The target is a DUF2442 domain-containing protein from Methylobacterium.

Target sequence: MDEEDYALATARGQARANEPRAVGARYLSVPDTLVVTLSTGMELHVPVARIEGLAQAAAEDLHEIEVSPAGTGLHFPRLDADVYVPGLLAGITGSARWMARLPAAQAPAA

Starting binder sequence: MRRIRARRFEDITVKRALRFLRLVGDQQGASDKEVDKLEQHVLRMIPENKVDPKDMVEIIETVENMV

This is the structural model for those sequences.
Amino acid sequence: MDEEDYALATARGQARANEPRAVGARYLSVPDTLVVTLSTGMELHVPVARIEGLAQAAAEDLHEIEVSPAGTGLHFPRLDADVYVPGLLAGITGSARWMARLPAAQAPAA
Amino acid sequence: MRRIRARRFEDITVKRALRFLRLVGDQQGASDKEVDKLEQHVLRMIPENKVDPKDMVEIIETVENMV
């Protein structure tokens, strides 16, 4: 890898550091929703039933959430589960197989 | 006072980091072989203190830059 390629990869990493990151997260048992507070000042509300690894968890296990130092990951210690925050922002809440099984919440025009 | 805990925190953290790397790779459409290469890259970097398993930024950057 040339020094120019390394410099380009470093610049990509710095640009990604400016994207929205989680600064907090909480679980609301009604309406069974993961709420992620973003660095932009906005909140992301994701129904837990759509999230692979969380959808069948007991509510008591969803309240303990660790936010990674960079704010790109959420860890649920009681479940030993992880959630990728940029994935949530893109509407991706699990593997391709998991996503294929989810009901459409709002179907876009093809 | 004695403590009875998991053998090493680093071992637990590395296992979580590698599982997270595979989760992210799957979400990004990376093949199993591509993720295997990334795991080997991460494993080489952890002993050199170039990757902090608790900070997923470097792991995610590696996946996104190689896919």
């Amino acid at each position: 890898m040339d020094e120019e390629d390394y410099a380009l990869a470093t610049a990509r990493g710095q640009a990604r550091a400016n994207e929205p990151r989680a600064v907090g997260a909480r679980y609301l048992s009604v309406p069974d929703t993961l709420v992620v507070t973003l660095s932009t000042g906005m909140e992301l509300h994701v129904p837990v039933a759509r999230i692979e690894g969380l959808a069948q968890a007991a509510a008591e296990d969803l309240h303990e959430i660790e936010v990674s130092p960079a704010g790109t990951g959420l860890h649920f210690p009681r479940l030993d589960a992880d959630v990728y925050v940029p994935g949530l922002l893109a509407g991706i809440t699990g593997s391709a197989r998991w996503m294929a099984r989810l009901p459409a919440a709002q179907a876009p025009a093809a | 006072m004695r403590r009875i805990r998991a053998r090493r925190f680093e071992d637990i953290t590395v296992k979580r980091a590698l599982r997270f790397l595979r989760l992210v790779g799957d979400q990004q459409g990376a093949s199993d072989k591509e993720v295997d290469k990334l795991e080997q890259h991460v494993l080489r970097m952890i002993p050199e203190n170039k990757v902090d398993p608790k900070d997923m930024v470097e792991i995610i950057e590696t996946v996104e830059n190689m896919v």

All structures and effects on binding described here are a model's predictions, not measurements.

## Design 1: positions 61 and 64

Changing binder glutamate 61 to aspartate and glutamate 64 to alanine, both in helix 3, gives a design that outperforms the start in silico. Ala64 gives up a salt bridge to target Arg16 and a hydrogen bond to target Tyr84, while residue 61 leaves target Gly13 and grazes Thr72. The binder shifts, bringing its Phe20 against target Gly73 and its His41 against target Asp2. Shorter side chains may permit a better fit, though neither substitution is isolated. This design becomes the incumbent.

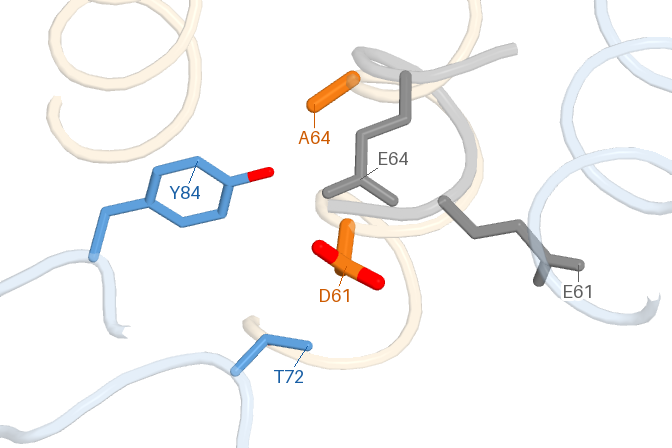
Substitutions to Asp61 and Ala64 near target Thr72 and Tyr84, with the old binder overlaid on the new pose, old side chains gray, new ones orange and target residues blue. Each close-up shows one of several predicted models, with close polar atoms joined by dashes; the text counts only contacts that most of the models share.

## Design 2: position 20

With phenylalanine 20 to methionine, in helix 1, the binder underperforms the incumbent in silico. Phe20 lies against target Gly73, Asp82 and Tyr84, whereas the methionine variant cannot be placed reliably. A flexible chain probably covers this patch less well than a flat ring.

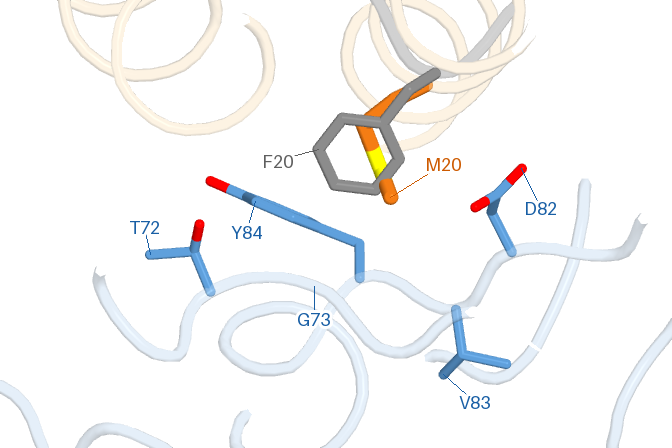
Phe20 to methionine, near target Gly73, Asp82 and Tyr84.

## Design 3: positions 19, 20 and 53

Arginine 19 to lysine, phenylalanine 20 to asparagine and proline 53 to leucine together underperform by a wide margin in silico. No dependable pose emerges. In the incumbent, Arg19 forms salt bridges with target Asp80 and Asp82 and hydrogen-bonds to the Asp80 backbone, while loop residue Pro53 has no steady contact. Losing both arginine's forked tip and the neighboring ring is a plausible cause.

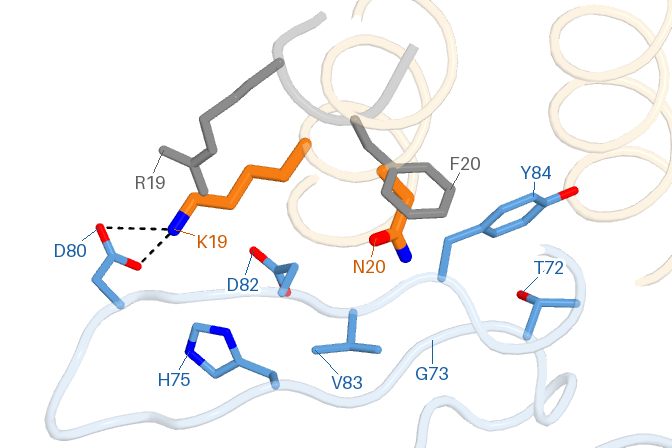
Arg19 to lysine and Phe20 to asparagine, near target Asp80, Asp82 and Tyr84.

## Design 4: position 41

Histidine 41 to serine, in helix 2, outperforms the incumbent in silico and is carried forward. Histidine packs against target Asp2 and hydrogen-bonds to it; serine does the same with both Asp2 and Asp5. A small hydroxyl side chain seems well suited to this acidic end of the target.

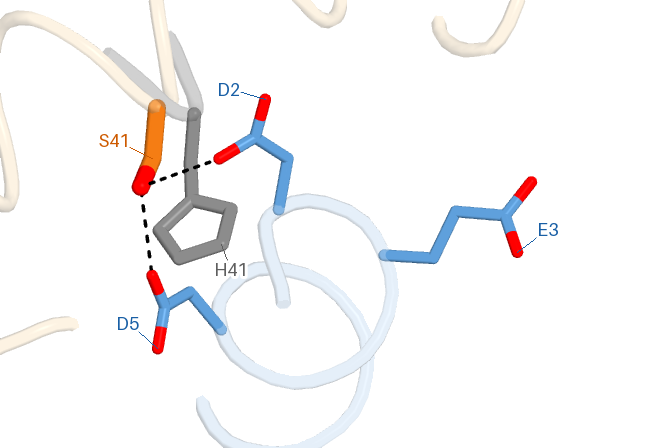
His41 to serine, near target Asp2 and Asp5.

## Design 5: positions 45 and 67

Pairing methionine 45 to tyrosine with valine 67 to proline leaves the binder heavily underperforming in silico. Met45 in helix 2 rests on target Tyr6, and the backbone of the terminal Val67 hydrogen-bonds to target Arg12. The variant's placement is uncertain. Proline may distort the chain's end, but this pair cannot show which change is responsible.

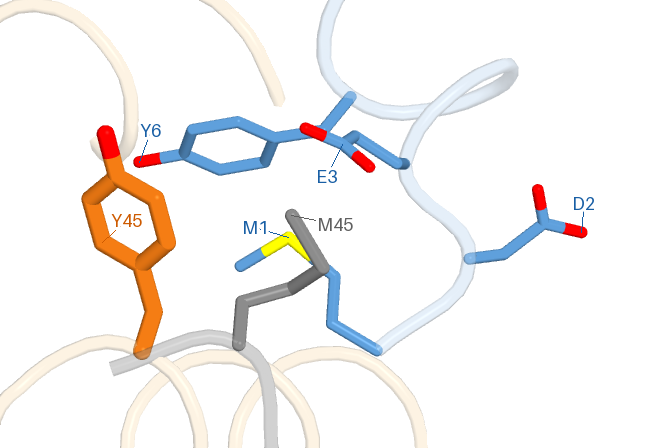
Met45 to tyrosine, near target Asp2, Glu3 and Tyr6.

## Design 6: positions 28, 48 and 62

Glutamine 28 to glutamate, glutamate 48 to lysine and threonine 62 to isoleucine jointly outperform the incumbent in silico. In helix 1, Glu28 keeps its predecessor's hydrogen bond to target Tyr84 and adds packing, and binder Leu23 joins it there. Ile62 in helix 3 offers target Tyr6 a more hydrophobic partner than threonine. Loop residue 48 stays out of steady contact, and binder Ser41 loses its hydrogen bond to target Asp2. Better packing around the tyrosines may explain the gain, and all three substitutions are kept.

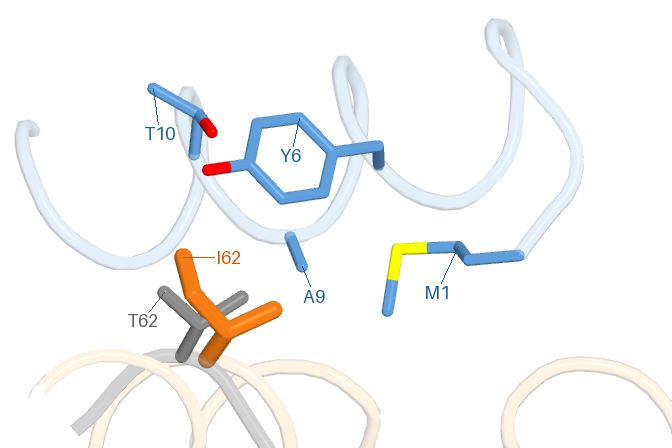
Thr62 to isoleucine, near target Tyr6, Ala9 and Thr10.

## Design 7: position 28

Trimming glutamate 28 to alanine makes the design underperform in silico. The hydrogen bond and packing with target Tyr84 disappear, as does binder Leu23's contact with that ring. The position apparently needs a polar side chain long enough to reach the tyrosine.

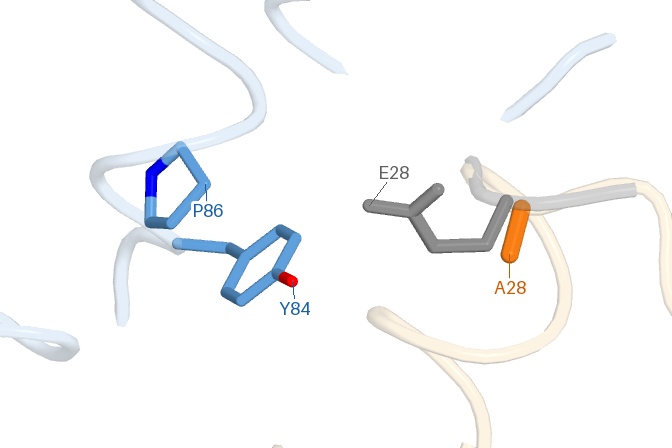
Glu28 to alanine, near target Tyr84 and Pro86.

## Design 8: position 64

Alanine 64 to aspartate sharply underperforms the incumbent in silico. Alanine simply rests against target Thr72, while aspartate hydrogen-bonds to target Ser68, Thr72 and the Ala70 backbone. The pose shifts, and although binder Glu28 gains a salt bridge to target Arg16, others pay: binder Arg16 loses target Asp82, Ser41 loses its bond to target Asp5, and Asp61 its bond to target Ser68. The new bonds seem not to repay that disruption.

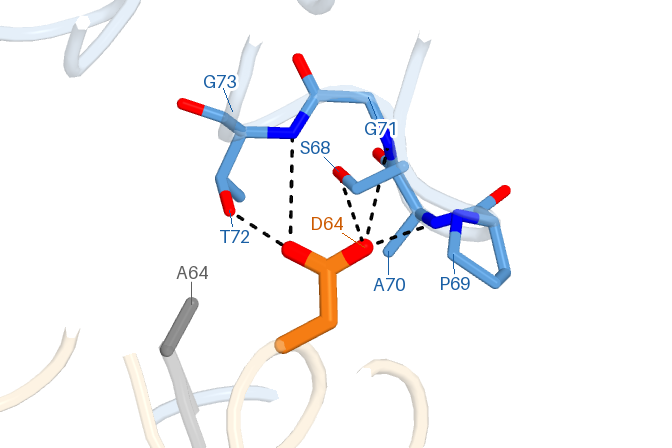
Ala64 to aspartate, near target Ser68, Ala70 and Thr72, with the old binder overlaid on the new pose.

## Design 9: positions 24, 41 and 58

The combination of valine 24 to leucine, serine 41 to aspartate and glutamate 58 to aspartate greatly underperforms in silico. The model finds no convincing arrangement. In the incumbent, Val24 contacts target Tyr84, Ser41 hydrogen-bonds to target Asp5, and Glu58 brushes target Pro69. Repulsion between binder Asp41 and target Asp5 is plausible, though crowding by leucine could also contribute.

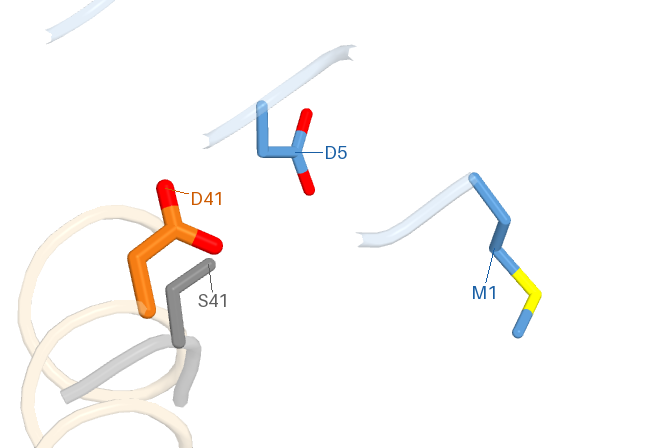
Ser41 to aspartate, near target Met1 and Asp5.

## Design 10: position 16

After arginine 16 to tyrosine, in helix 1, the binder underperforms in silico. Arginine hydrogen-bonds to target His75 and forms a salt bridge with Asp82. Tyrosine instead bonds to target Glu66 and lies against Ser68, Pro69 and His75. The binder moves, costing Gln27 its packing on target Tyr84 and Ile92, and Glu28 its bond to target Tyr84. The positive charge probably helps hold this helix in place.

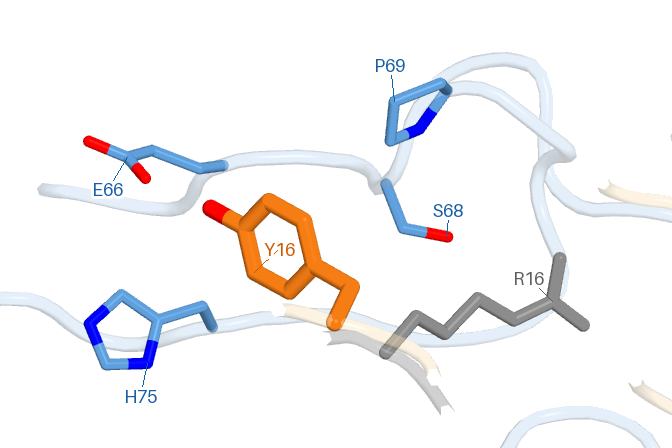
Arg16 to tyrosine, near target Glu66, Ser68, Pro69 and His75, with the old binder overlaid on the new pose.

## Design 11: position 37

Lysine 37 to arginine, in helix 2, outperforms the incumbent in silico and replaces it. Lysine has no lasting contact, but arginine forms a salt bridge with target Asp5. With the charge unchanged, the benefit likely comes from arginine's reach and its broad, hydrogen-bonding tip.

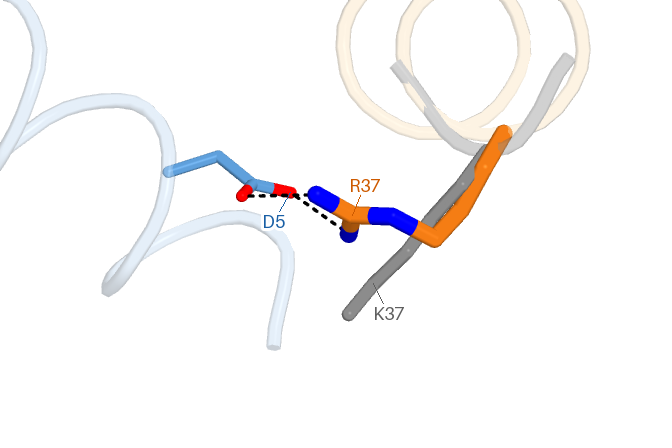
Lys37 to arginine, near target Asp5.

## Design 12: positions 38 and 50

Leucine 38 to isoleucine with lysine 50 to proline underperforms in silico. Residue 38 loses a faint touch on target Asp5, and loop residue 50 has no steady contact in either form. The contacts do little to explain this result.

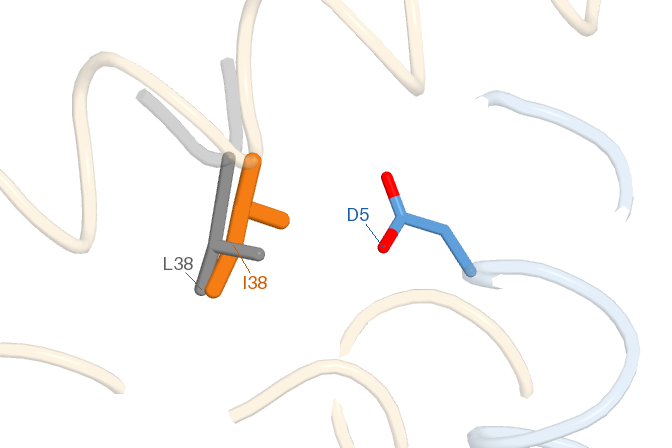
Leu38 to isoleucine, near target Asp5.

## Design 13: positions 45 and 64

A design carrying methionine 45 to tyrosine and alanine 64 to arginine underperforms by a large margin in silico. Tyr45 preserves the packing on target Tyr6. Where alanine only skims target Arg16, Thr72 and Tyr84, arginine presses against them, hydrogen-bonding to Tyr84 and forming a salt bridge with target Glu19. However, its charge sits close to target Arg16, and binder Asp61 loses a bond to the target's Thr72 backbone. Repulsion and crowding may outweigh the additions.

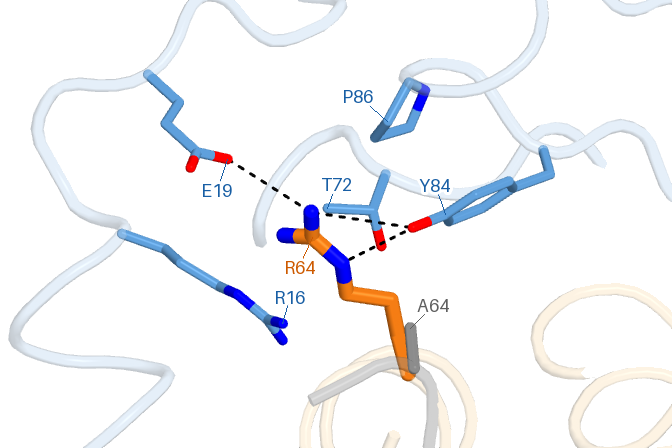
Ala64 to arginine, near target Arg16, Glu19, Thr72 and Tyr84.

## Design 14: positions 20, 29 and 49

Together, phenylalanine 20 to asparagine, glycine 29 to glutamate and asparagine 49 to histidine severely underperform in silico. No trustworthy pose results. Of the original residues only Phe20 steadily touches the target, so losing its ring is the likeliest cause, consistent with designs 2 and 3. The two loop changes could still matter.

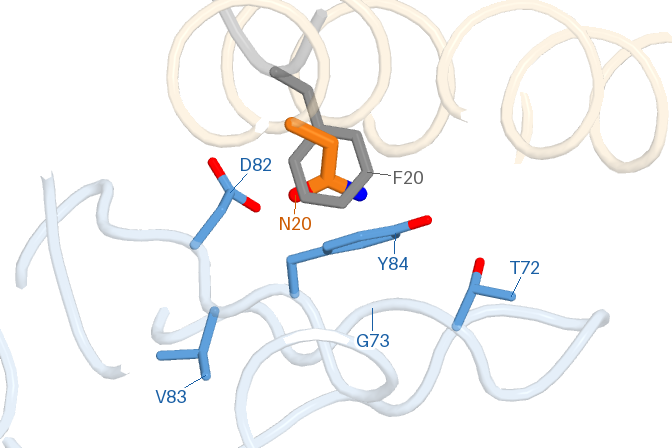
Phe20 to asparagine, near target Gly73, Asp82 and Tyr84.

## Design 15: position 64

On its own, alanine 64 to arginine drastically underperforms the incumbent in silico. Arg64 again bonds to target Tyr84 and approaches the like-charged target Arg16. Binder Lys50 gains a salt bridge with target Glu3, but Leu23, Glu58 and Ile60 lose their packing on target Tyr84, Pro69 and Ser68, respectively. This substitution alone could therefore account for design 13's result.

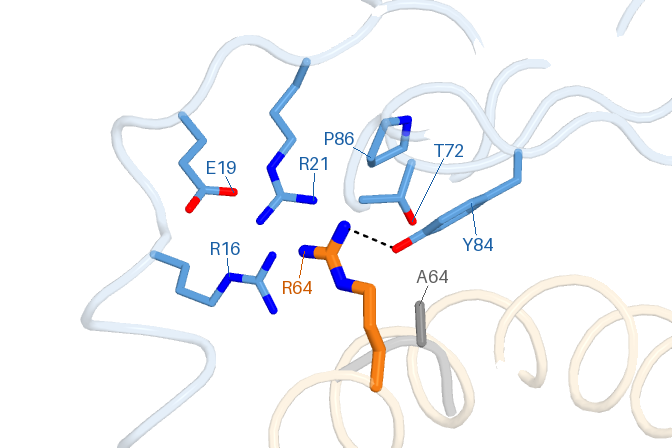
Ala64 to arginine, near target Arg16, Thr72 and Tyr84.

## Design 16: positions 45 and 59

Methionine 45 to tyrosine plus isoleucine 59 to methionine performs about level with the incumbent in silico, and neither is adopted. Tyrosine packs against target Tyr6 as methionine does, and residue 59 stays off the interface. Tyr45 thus appears tolerated, which points toward Pro67 as the problem in design 5.

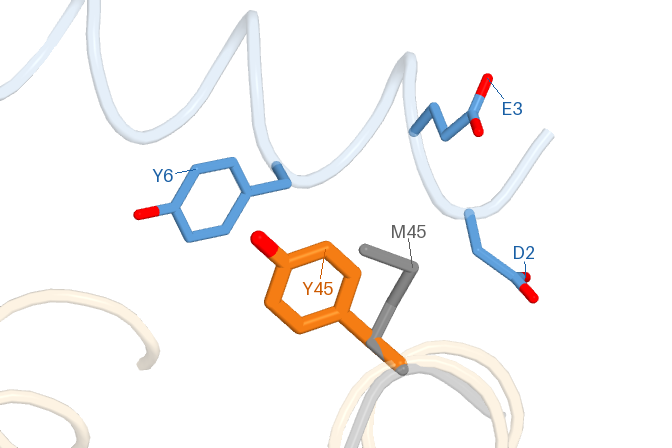
Met45 to tyrosine, near target Asp2, Glu3 and Tyr6.

## Design 17: positions 11, 58 and 64

With aspartate 11 to arginine, glutamate 58 to lysine and alanine 64 to arginine, the design underperforms in silico. Residue 11 makes no steady contact either way, and Lys58 only brushes target Pro69, where glutamate packs. Arg64 reaches target Glu19 and Tyr84 but again crowds target Arg16, and binder Asp61 loses its bond to the target's Thr72 backbone. The contacts do not reveal why the drop is smaller than with Arg64 alone.

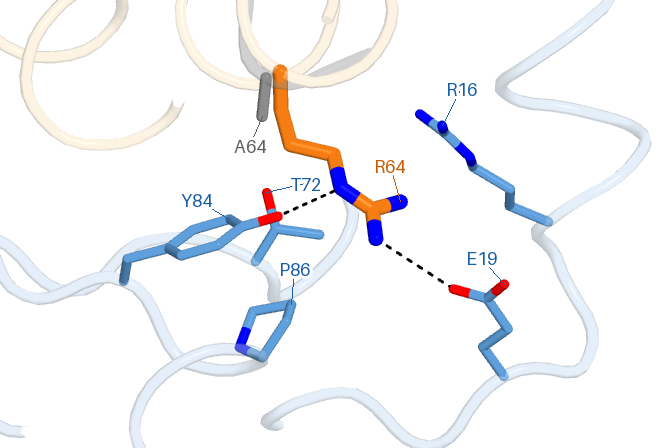
Ala64 to arginine, near target Arg16, Glu19, Thr72 and Tyr84.

## The resulting binder

Design 11 is the best overall, far outperforming the start in silico with a confidently modelled interface. It carries Glu28, Arg37, Ser41, Lys48, Asp61, Ile62 and Ala64.

Final sequence: MRRIRARRFEDITVKRALRFLRLVGDQEGASDKEVDRLEQSVLRMIPKNKVDPKDMVEIIDIVANMV

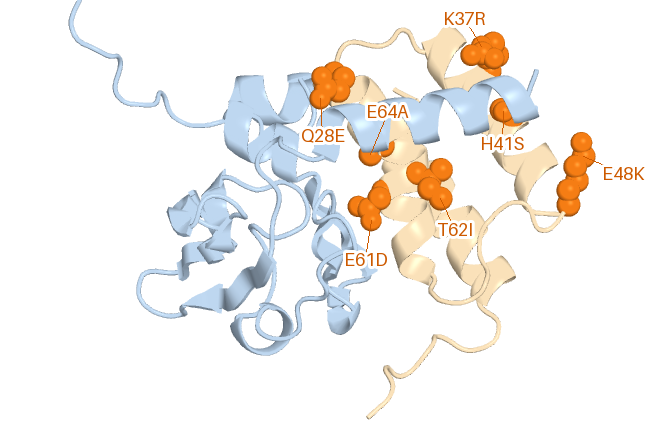
The final complex, with the target pale blue, the binder pale orange and side chains that differ from the start as orange spheres.

On helix 1, the predictions favor arginines at 16 and 19, facing target His75, Asp80 and Asp82, and an aromatic ring at 20. Binder Leu23, Val24 and Gln27 pack around target Tyr84, helped by a long hydrogen-bonding side chain at 28.

On helix 2, they favor positive or small polar groups facing target Asp2 and Asp5, as supplied by Arg37, Ser41 and Arg44. Target Tyr6 takes hydrophobic partners, Met45 and Ile62.

On helix 3, Asp61 hydrogen-bonds to the target loop from Ser68 to Thr72, Asn65 and Met66 engage target Arg12, and position 64 does best small and uncharged.

The predictions argue against either charge at 64, replacing Phe20 or Arg16, and shortening residue 28 to alanine. Less certainly, they disfavor an acid at 41 and proline at 67. Extra contacts at one position are not expected to improve binding when they disturb the rest of the interface.